Researcher: Which surface of the target does the binder cover?

Modeller: The target is a bacterial DUF488 family protein, and the binder covers a patch of loops and helices rich in arginine, with two tryptophans and a leucine among the charges. Every structure and outcome here is computed, with nothing measured in a lab.

Researcher: The target sequence is: MPKAQSRVRVKRVYDDPERDDGFRVLVDRLWPRGLSRERAAVDLWLKEVAPSTELRRWYHAHLERWDEFRKRYESELERGGALGELLAVVREHSKDGGVTLVFGSRDVEHNHALVLRDALSGGGAKRQGG

The starting design, a 68-residue minibinder, is: QERPLSEDLQDVLEDFAKDYPEQAAEVRERYNKGEIDEKKADRIMEGMAMKGLSPKEFEAYMEEVVNQ

Backbone model:
């Protein structure tokens, strides 16, 4: 049953937009180089949810340390309010084709959009309820 | 002459300048003069990236943000 998967997806911003993408949210700090706004088909650029510049720069120099990046980024998300803003967007579009988080990284297995998707699906309702 | 920028806005401005060198210089100039803070500078550059403004439209948008 793909119900949870169809609500929040992740996709490289450089892959072609598709109708099933629903509402497309760019979660990078920087705009994707070489991609016009029309071709990116970004509905919302929520750069406040991206990793801090310090963390982004650190990870670019330490690509082998994914687990540490993930933990530090999760801590950033817990301290800020941007994850709550993203959750609100997801809820707003849950009945309108869902949300796709788009990102620029070539590493489709180790990127911050996956951390965001997991944070949105795991346990957040209890924290939002409290 | 130049007012310091955070590392974050330095990266944003450098990246923005690759596509919009004249607009980047103008954003930097207004920031140096104290007419905008980093939040407003970031918002101006975001608007250009998302909307693809003509030079005239960019000037109007920048003035709108300055006056907020």
């Amino acid at each position: 049953m793909p119900k949870a998967q169809s609500r929040v997806r992740v996709k490289r911003v450089y892959d072609d937009p598709e109708r099933d993408d629903g509402f497309r949210v760019l979660v990078d700090r920087l705009w994707p180089r070489g991609l016009s706004r029309e071709r990116a088909a970004v509905d919302l650029w929520l750069k406040e949810v991206a990793p801090s510049t310090e963390l982004r720069r650190w990870y670019h120099a330490h690509l082998e340390r994914w687990d540490e990046f993930r933990k530090r980024y999760e801590s950033e998300l817990e301290r800020g309010g941007a994850l709550g803003e993203l959750l609100a967007v997801v809820r707003e579009h849950s009945k309108d084709g869902g949300v796709t988080l788009v990102f620029g990284s070539r590493d489709v297995e180790h990127n911050h959009a996956l951390v965001l998707r997991d944070a949105l699906s795991g346990g957040g309702a209890k924290r939002q309820g409290g | 002459q130049e007012r310091p920028l955070s590392e974050d806005l330095q990266d944003v401005l450098e990246d923005f300048a690759k596509d919009y060198p004249e607009q980047a210089a103008e954003v930097r100039e207004r920031y140096n003069k104290g007419e905008i803070d980093e939040k407003k500078a970031d918002r101006i550059m975001e608007g250009m990236a998302m909307k693809g403004l003509s030079p005239k439209e960019f000037e109007a948008y920048m003035e709108e943000v300055v006056n907020q």

The first step is p.Glu46Phe. In the binder's third helix, Glu46 lies against target Trp45 and forms a salt bridge with target Lys47. Is this a predicted upgrade for binding?

Modeller: No, it is a large predicted downgrade. The variant cannot be placed reliably on the target, so its contacts are unknown. A neutral ring is probably a poor replacement for an acid facing lysine.

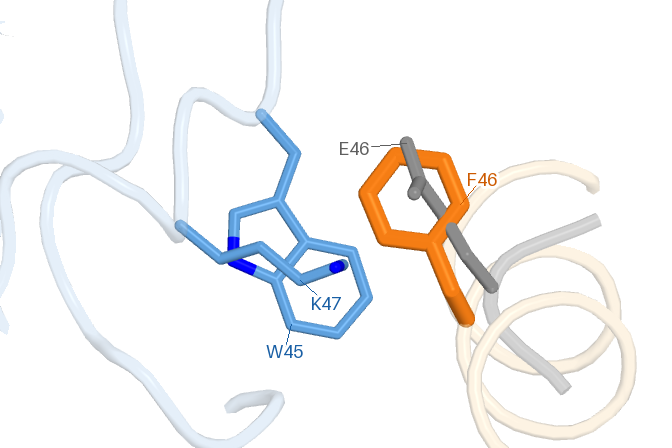
Binder p.Glu46Phe near target Trp45 and Lys47, with the old side chain gray, the new one orange and target residues blue. Throughout, dashed lines are the polar contacts of just the one model drawn; the text follows the consensus of the predictions, so the two can differ.

Researcher: Next come p.Asp8His and p.Asp19Trp together, in the binder's first helix. Asp8 pairs with target Arg29 and hydrogen-bonds to target Thr53, while Asp19 pairs with target Arg33. Do they weaken the predicted interaction?

Modeller: Yes, greatly. His8 rests against target Arg29, and Trp19 against target Arg33 and Gly34. Binder Asp15 now touches Arg33, but binder Asp42 loses its salt bridge to Arg29. Removing two acids from a basic site may be the cost, though neither substitution can be blamed alone.

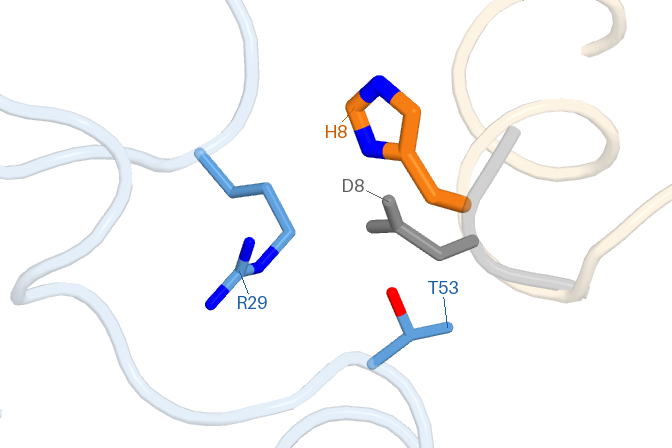
Binder p.Asp8His with target Arg29 and Thr53.

Researcher: With p.Glu46Arg, the acid beside target Trp45 and Lys47 becomes a base. Is predicted binding increased, decreased or unchanged?

Modeller: Sharply decreased, so the starting design stands. Arg46 still meets Trp45 and hydrogen-bonds to the backbone of target Arg29, but the bridge to Lys47 goes, as does binder Asp42's bridge to Arg29. The lysine probably favors an opposite charge here.

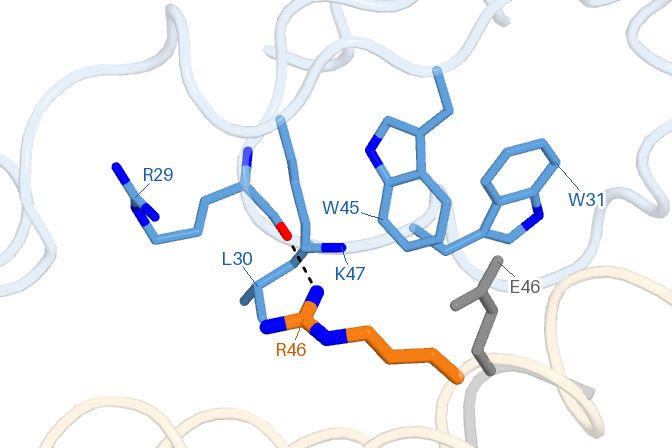
Binder p.Glu46Arg with target Arg29, Trp45 and Lys47, the old binder laid onto the new pose.

Researcher: Binder Glu7 only grazes target Thr53 and Arg57. Is p.Glu7Leu a predicted upgrade?

Modeller: Yes, and it is carried forward. Leu7 settles against Arg57. Arginine has a hydrocarbon stem beneath its charged tip, which may give leucine a useful nonpolar surface.

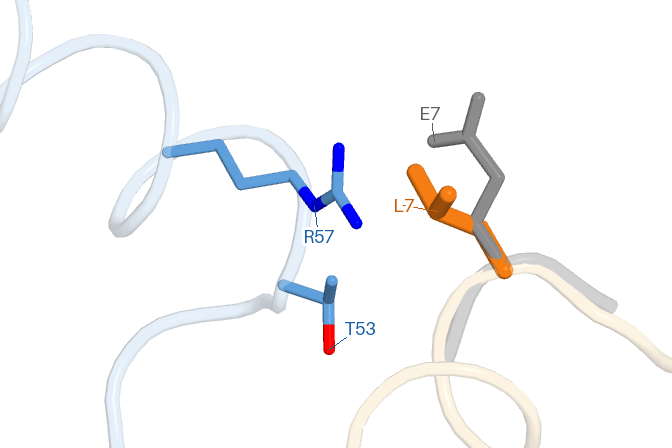
Binder p.Glu7Leu with target Thr53 and Arg57.

Researcher: Now take p.Glu46Asp with p.Met50Asp. Binder Glu46 meets target Trp45 and Lys47. Binder Met50 touches target Trp31, Val42 and Trp45, and has a backbone hydrogen bond with target Arg37. Does the pair weaken the modelled interaction?

Modeller: Yes, severely, and no dependable placement emerges. The shorter acid at 46 may reach the lysine poorly, and a charge at 50 may sit badly against the tryptophans, but this step cannot separate the two.

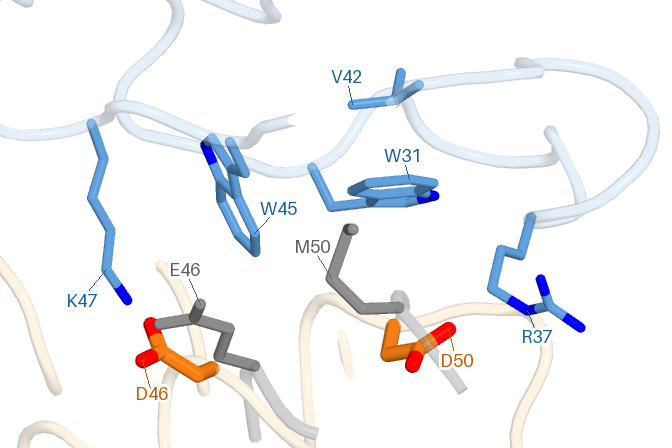
Binder p.Met50Asp and p.Glu46Asp with target Trp31, Arg37, Val42, Trp45 and Lys47, the variant laid onto the earlier design's pose.

Researcher: Binder Asp42, in the third helix, forms salt bridges with target Arg29 and Lys47. How would you classify predicted binding after p.Asp42Ile?

Modeller: Increased, so Ile42 joins Leu7 in the best design so far. Ile42 only brushes Lys47. Elsewhere, binder Leu7 reaches target Glu54, binder Gln10 hydrogen-bonds to target Arg57, and binder Asp11 meets target Leu30. Binder Asp8 loses its bridge to Arg29, and binder Val12 eases off Leu30. The isoleucine's own contacts do not explain the gain, which may come from the binder sitting differently.

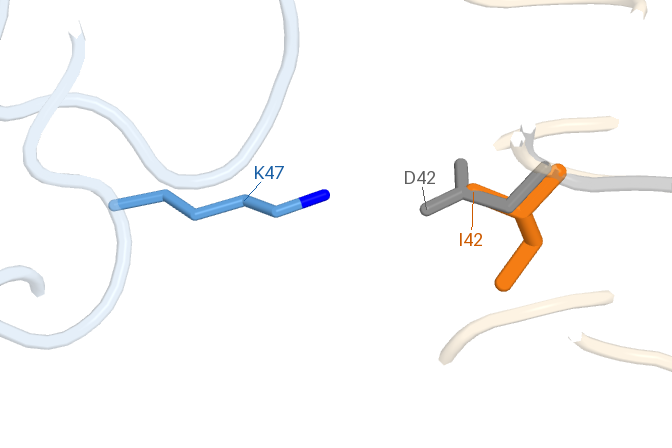
Binder p.Asp42Ile with target Lys47, the old binder laid onto the new pose.

Researcher: Binder Leu7 now lies against target Thr53, Glu54 and Arg57, while binder Val12 skims target Leu30. Is p.Leu7Glu with p.Val12Tyr a predicted upgrade?

Modeller: No, it is a large predicted downgrade. Tyr12 contacts Leu30 and hydrogen-bonds to the backbone of target Arg29, but Glu7 hardly reaches the leucine's partners. Binder Glu14 gains a bridge to Arg57, while binder Gln10 and Asp11 let go of Arg57 and Leu30, respectively. Undoing the helpful leucine probably contributes, though the tyrosine's share is unknown.

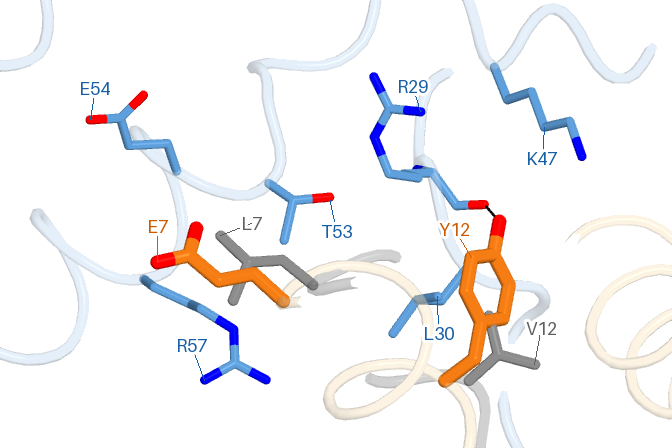
Binder p.Leu7Glu and p.Val12Tyr with target Arg29, Leu30, Lys47, Thr53, Glu54 and Arg57.

Researcher: Binder Ala49 touches target Trp31, and Tyr61, in the binder's fourth helix, has no lasting target contact. Do p.Ala49Met and p.Tyr61His together weaken the interaction?

Modeller: No, the predicted interaction tightens, and both are kept. Met49 lies against Trp31, while His61 still has no steady partner on the target. A longer, flexible side chain may cover the indole ring better, but neither substitution is tested alone.

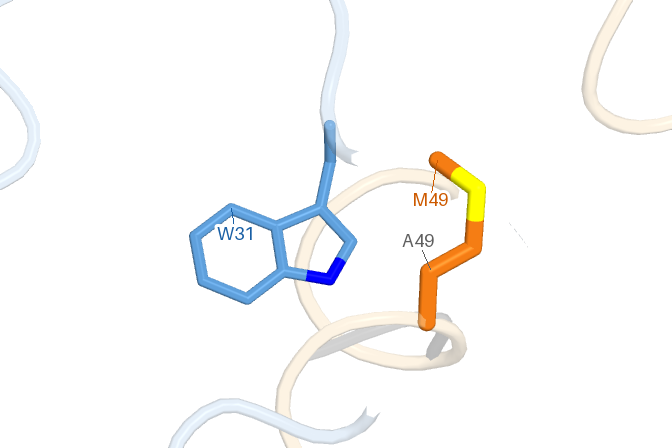
Binder p.Ala49Met with target Trp31.

Researcher: Binder Asp19 has its salt bridge with target Arg33. Does p.Asp19Phe leave predicted binding increased, decreased or unchanged?

Modeller: Decreased, so Asp19 stays. Phe19 leans on target Arg33 and Gly34, and binder Asp15 takes up a bridge to Arg33. This spot on the loop seems to suit an acid better than an aromatic ring.

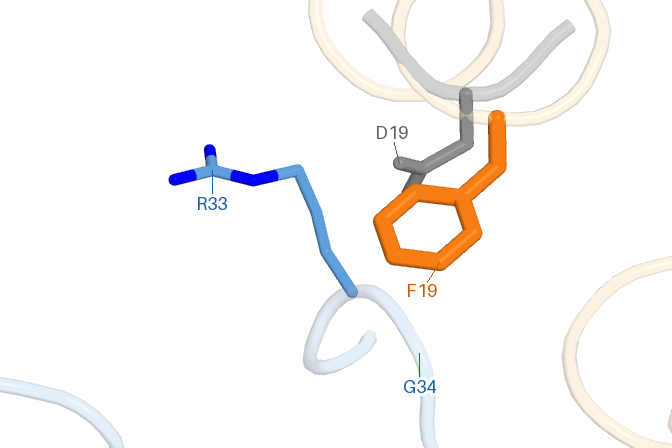
Binder p.Asp19Phe with target Arg33 and Gly34.

Researcher: Binder Lys18 lies against target Arg33, bringing two positive charges close. Is p.Lys18Pro a predicted upgrade?

Modeller: No, it is a sideways move and is not kept. Pro18 still touches Arg33, and binder Asp15 gains contact with target Leu30. Any relief from repulsion may be small, or offset by proline's poor fit in helices.

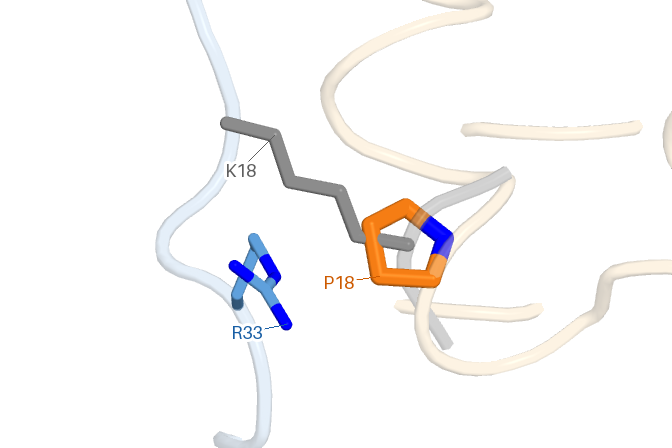
Binder p.Lys18Pro with target Arg33.

Researcher: In the best design so far, binder Asp8 hydrogen-bonds to target Thr53. Does p.Asp8Gln weaken the interaction?

Modeller: No, the modelled interaction is essentially unaffected, and Asp8 stays. Gln8 makes only glancing contact with Thr53, suggesting that the hydrogen bond contributes little.

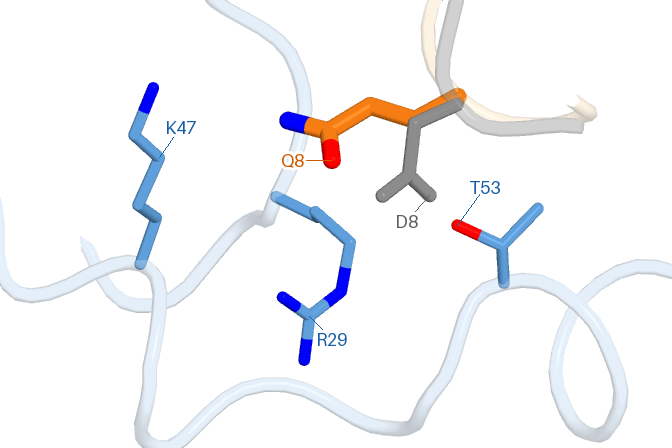
Binder p.Asp8Gln with target Arg29, Lys47 and Thr53.

Researcher: Binder Asp15, in the first helix, rests against target Arg33. How does predicted binding change with p.Asp15His?

Modeller: It increases, and His15 is carried forward. It fits against target Leu30 and Arg33 and hydrogen-bonds to the backbone of target Trp31. Binder Asp11 gains contact with target Thr53, and at target Arg57 a salt bridge from binder Glu14 replaces the hydrogen bond from binder Gln10. Histidine probably suits this loop by offering both a flat face and a hydrogen-bonding nitrogen.

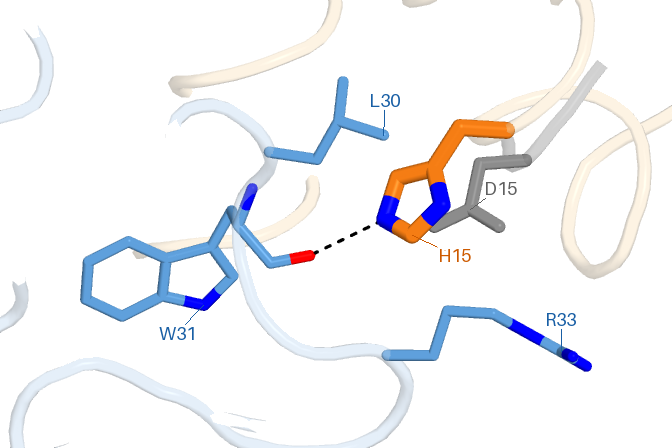
Binder p.Asp15His with target Leu30, Trp31 and Arg33.

Researcher: Binder Lys51, in the third helix, scarcely reaches target Ser36. Is p.Lys51Arg a predicted upgrade?

Modeller: No, it is a sideways move, so Lys51 remains. Arg51 is just as marginal against Ser36, and exchanging bases at the rim probably alters little.

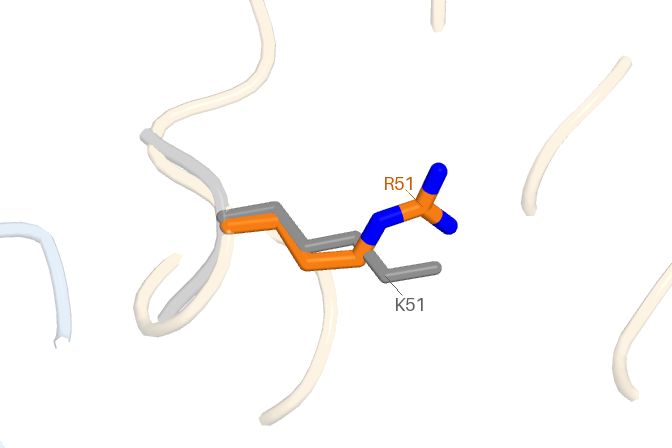
Binder p.Lys51Arg, with no target residue near enough to be drawn.

Researcher: Binder Met50 lies against target Trp31 and Trp45, and its backbone hydrogen-bonds to that of target Arg37. Does p.Met50Thr weaken the predicted interaction?

Modeller: No, it is essentially unaffected, and Met50 stays. Thr50 keeps those same contacts, so methionine's length appears unnecessary.

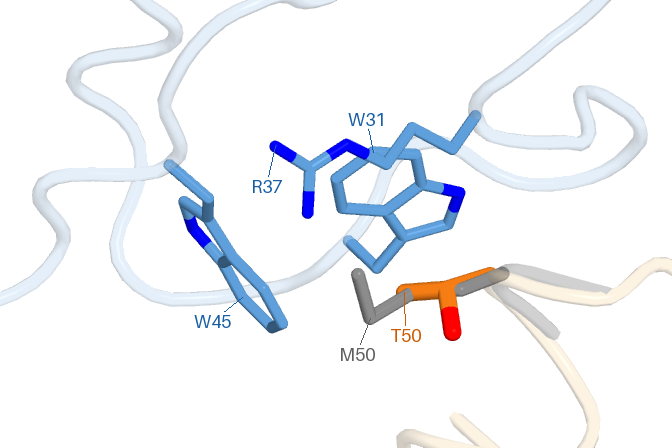
Binder p.Met50Thr with target Trp31, Arg37 and Trp45.

Researcher: With p.Lys18Tyr, a ring replaces the binder lysine that touches the like-charged target Arg33. How would you classify predicted binding?

Modeller: Unchanged, and the substitution is left out. Tyr18 also rests on Arg33. Taken with the proline result, this suggests that the neighboring positive charges cost little.

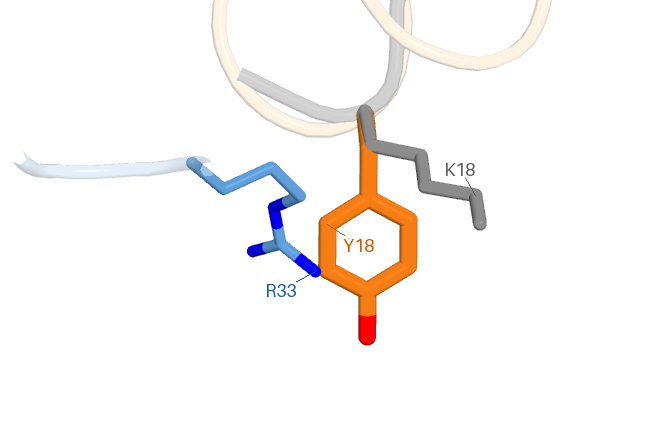
Binder p.Lys18Tyr with target Arg33.

Researcher: Then p.Asp19Glu lengthens the binder acid that bridges to target Arg33. Is that a predicted upgrade?

Modeller: No, it comes out level, so Asp19 remains. Glu19 touches Arg33 without the salt bridge and hydrogen-bonds to the backbone of target Gly34. Binder His15 adds a hydrogen bond to Arg33, and binder Asp11 settles against target Arg57. These contacts may make up for the bridge.

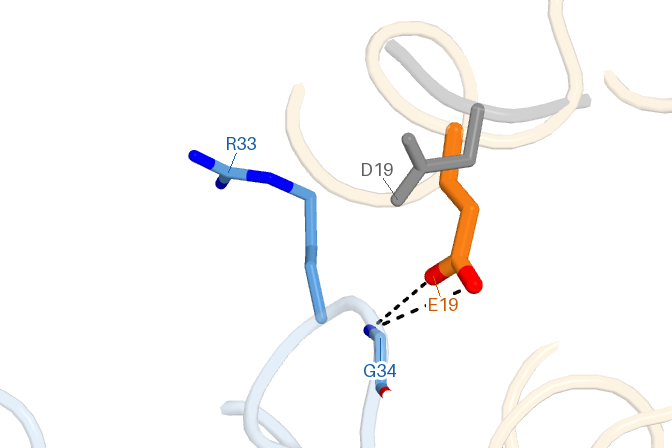
Binder p.Asp19Glu with target Arg33 and Gly34.

Researcher: Binder Val12 grazes target Leu30, while binder Met50 meets target Trp31, Trp45 and the Arg37 backbone. Do p.Val12Asn and p.Met50Gln together weaken the interaction?

Modeller: No, the predicted interaction is about the same, and neither is kept. Asn12 still only grazes Leu30, with which binder Asp11 loses contact. Gln50 preserves methionine's contacts and adds a hydrogen bond to Arg37. Neutral polar side chains seem tolerated, at least in this combination.

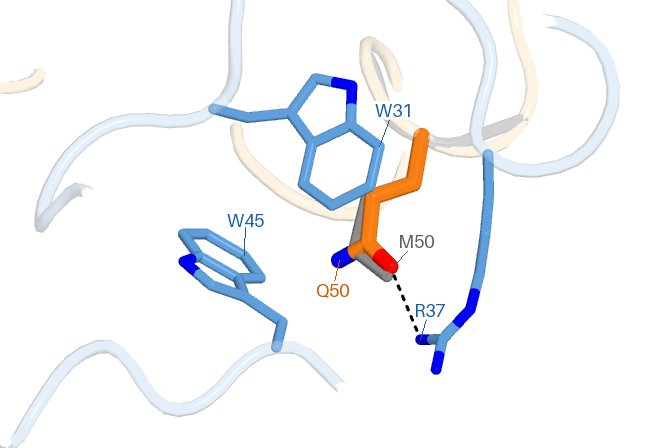
Binder p.Met50Gln with target Trp31, Arg37 and Trp45.

Researcher: Which design ranks best overall?

Modeller: The one carrying p.Glu7Leu, p.Asp15His, p.Asp42Ile, p.Ala49Met and p.Tyr61His. It ranks far above the start, and its interface is predicted with confidence. Its sequence is: QERPLSLDLQDVLEHFAKDYPEQAAEVRERYNKGEIDEKKAIRIMEGMMMKGLSPKEFEAHMEEVVNQ

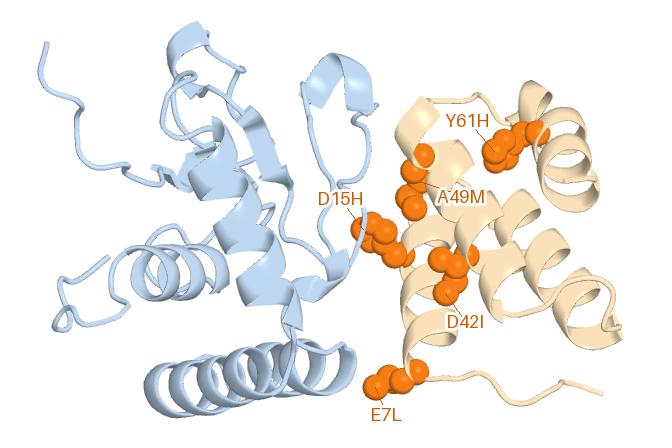
The whole final complex, with the target pale blue, the binder pale orange and side chains that differ from the start as orange spheres.

Researcher: What does this target want from a binder?

Modeller: The predictions favor acids at particular basic residues, with nonpolar contacts alongside. On the binder's first helix, that means leucine at 7 against target Arg57, histidine at 15 against the target loop from Leu30 to Arg33, and either acid at 19 beside Arg33. Binder Asp11 pairs with target Arg56 and Arg57, and binder Glu14 with Arg57, though neither is varied.

On the third helix, they favor glutamate at 46 facing target Trp45 and Lys47, yet isoleucine over aspartate at 42, so not every salt bridge is worth keeping. Methionine at 49, on target Trp31, is supported only together with binder His61. Position 50 meets both target tryptophans as methionine, threonine or glutamine, all uncharged. Binder positions 8, 18 and 51 tolerate the single substitutions tried.

The predictions argue against phenylalanine or arginine at 46 and an aromatic ring at 19. Aspartate at both 46 and 50, or glutamate at 7 with tyrosine at 12, also fares poorly, though that evidence applies only to the pairs.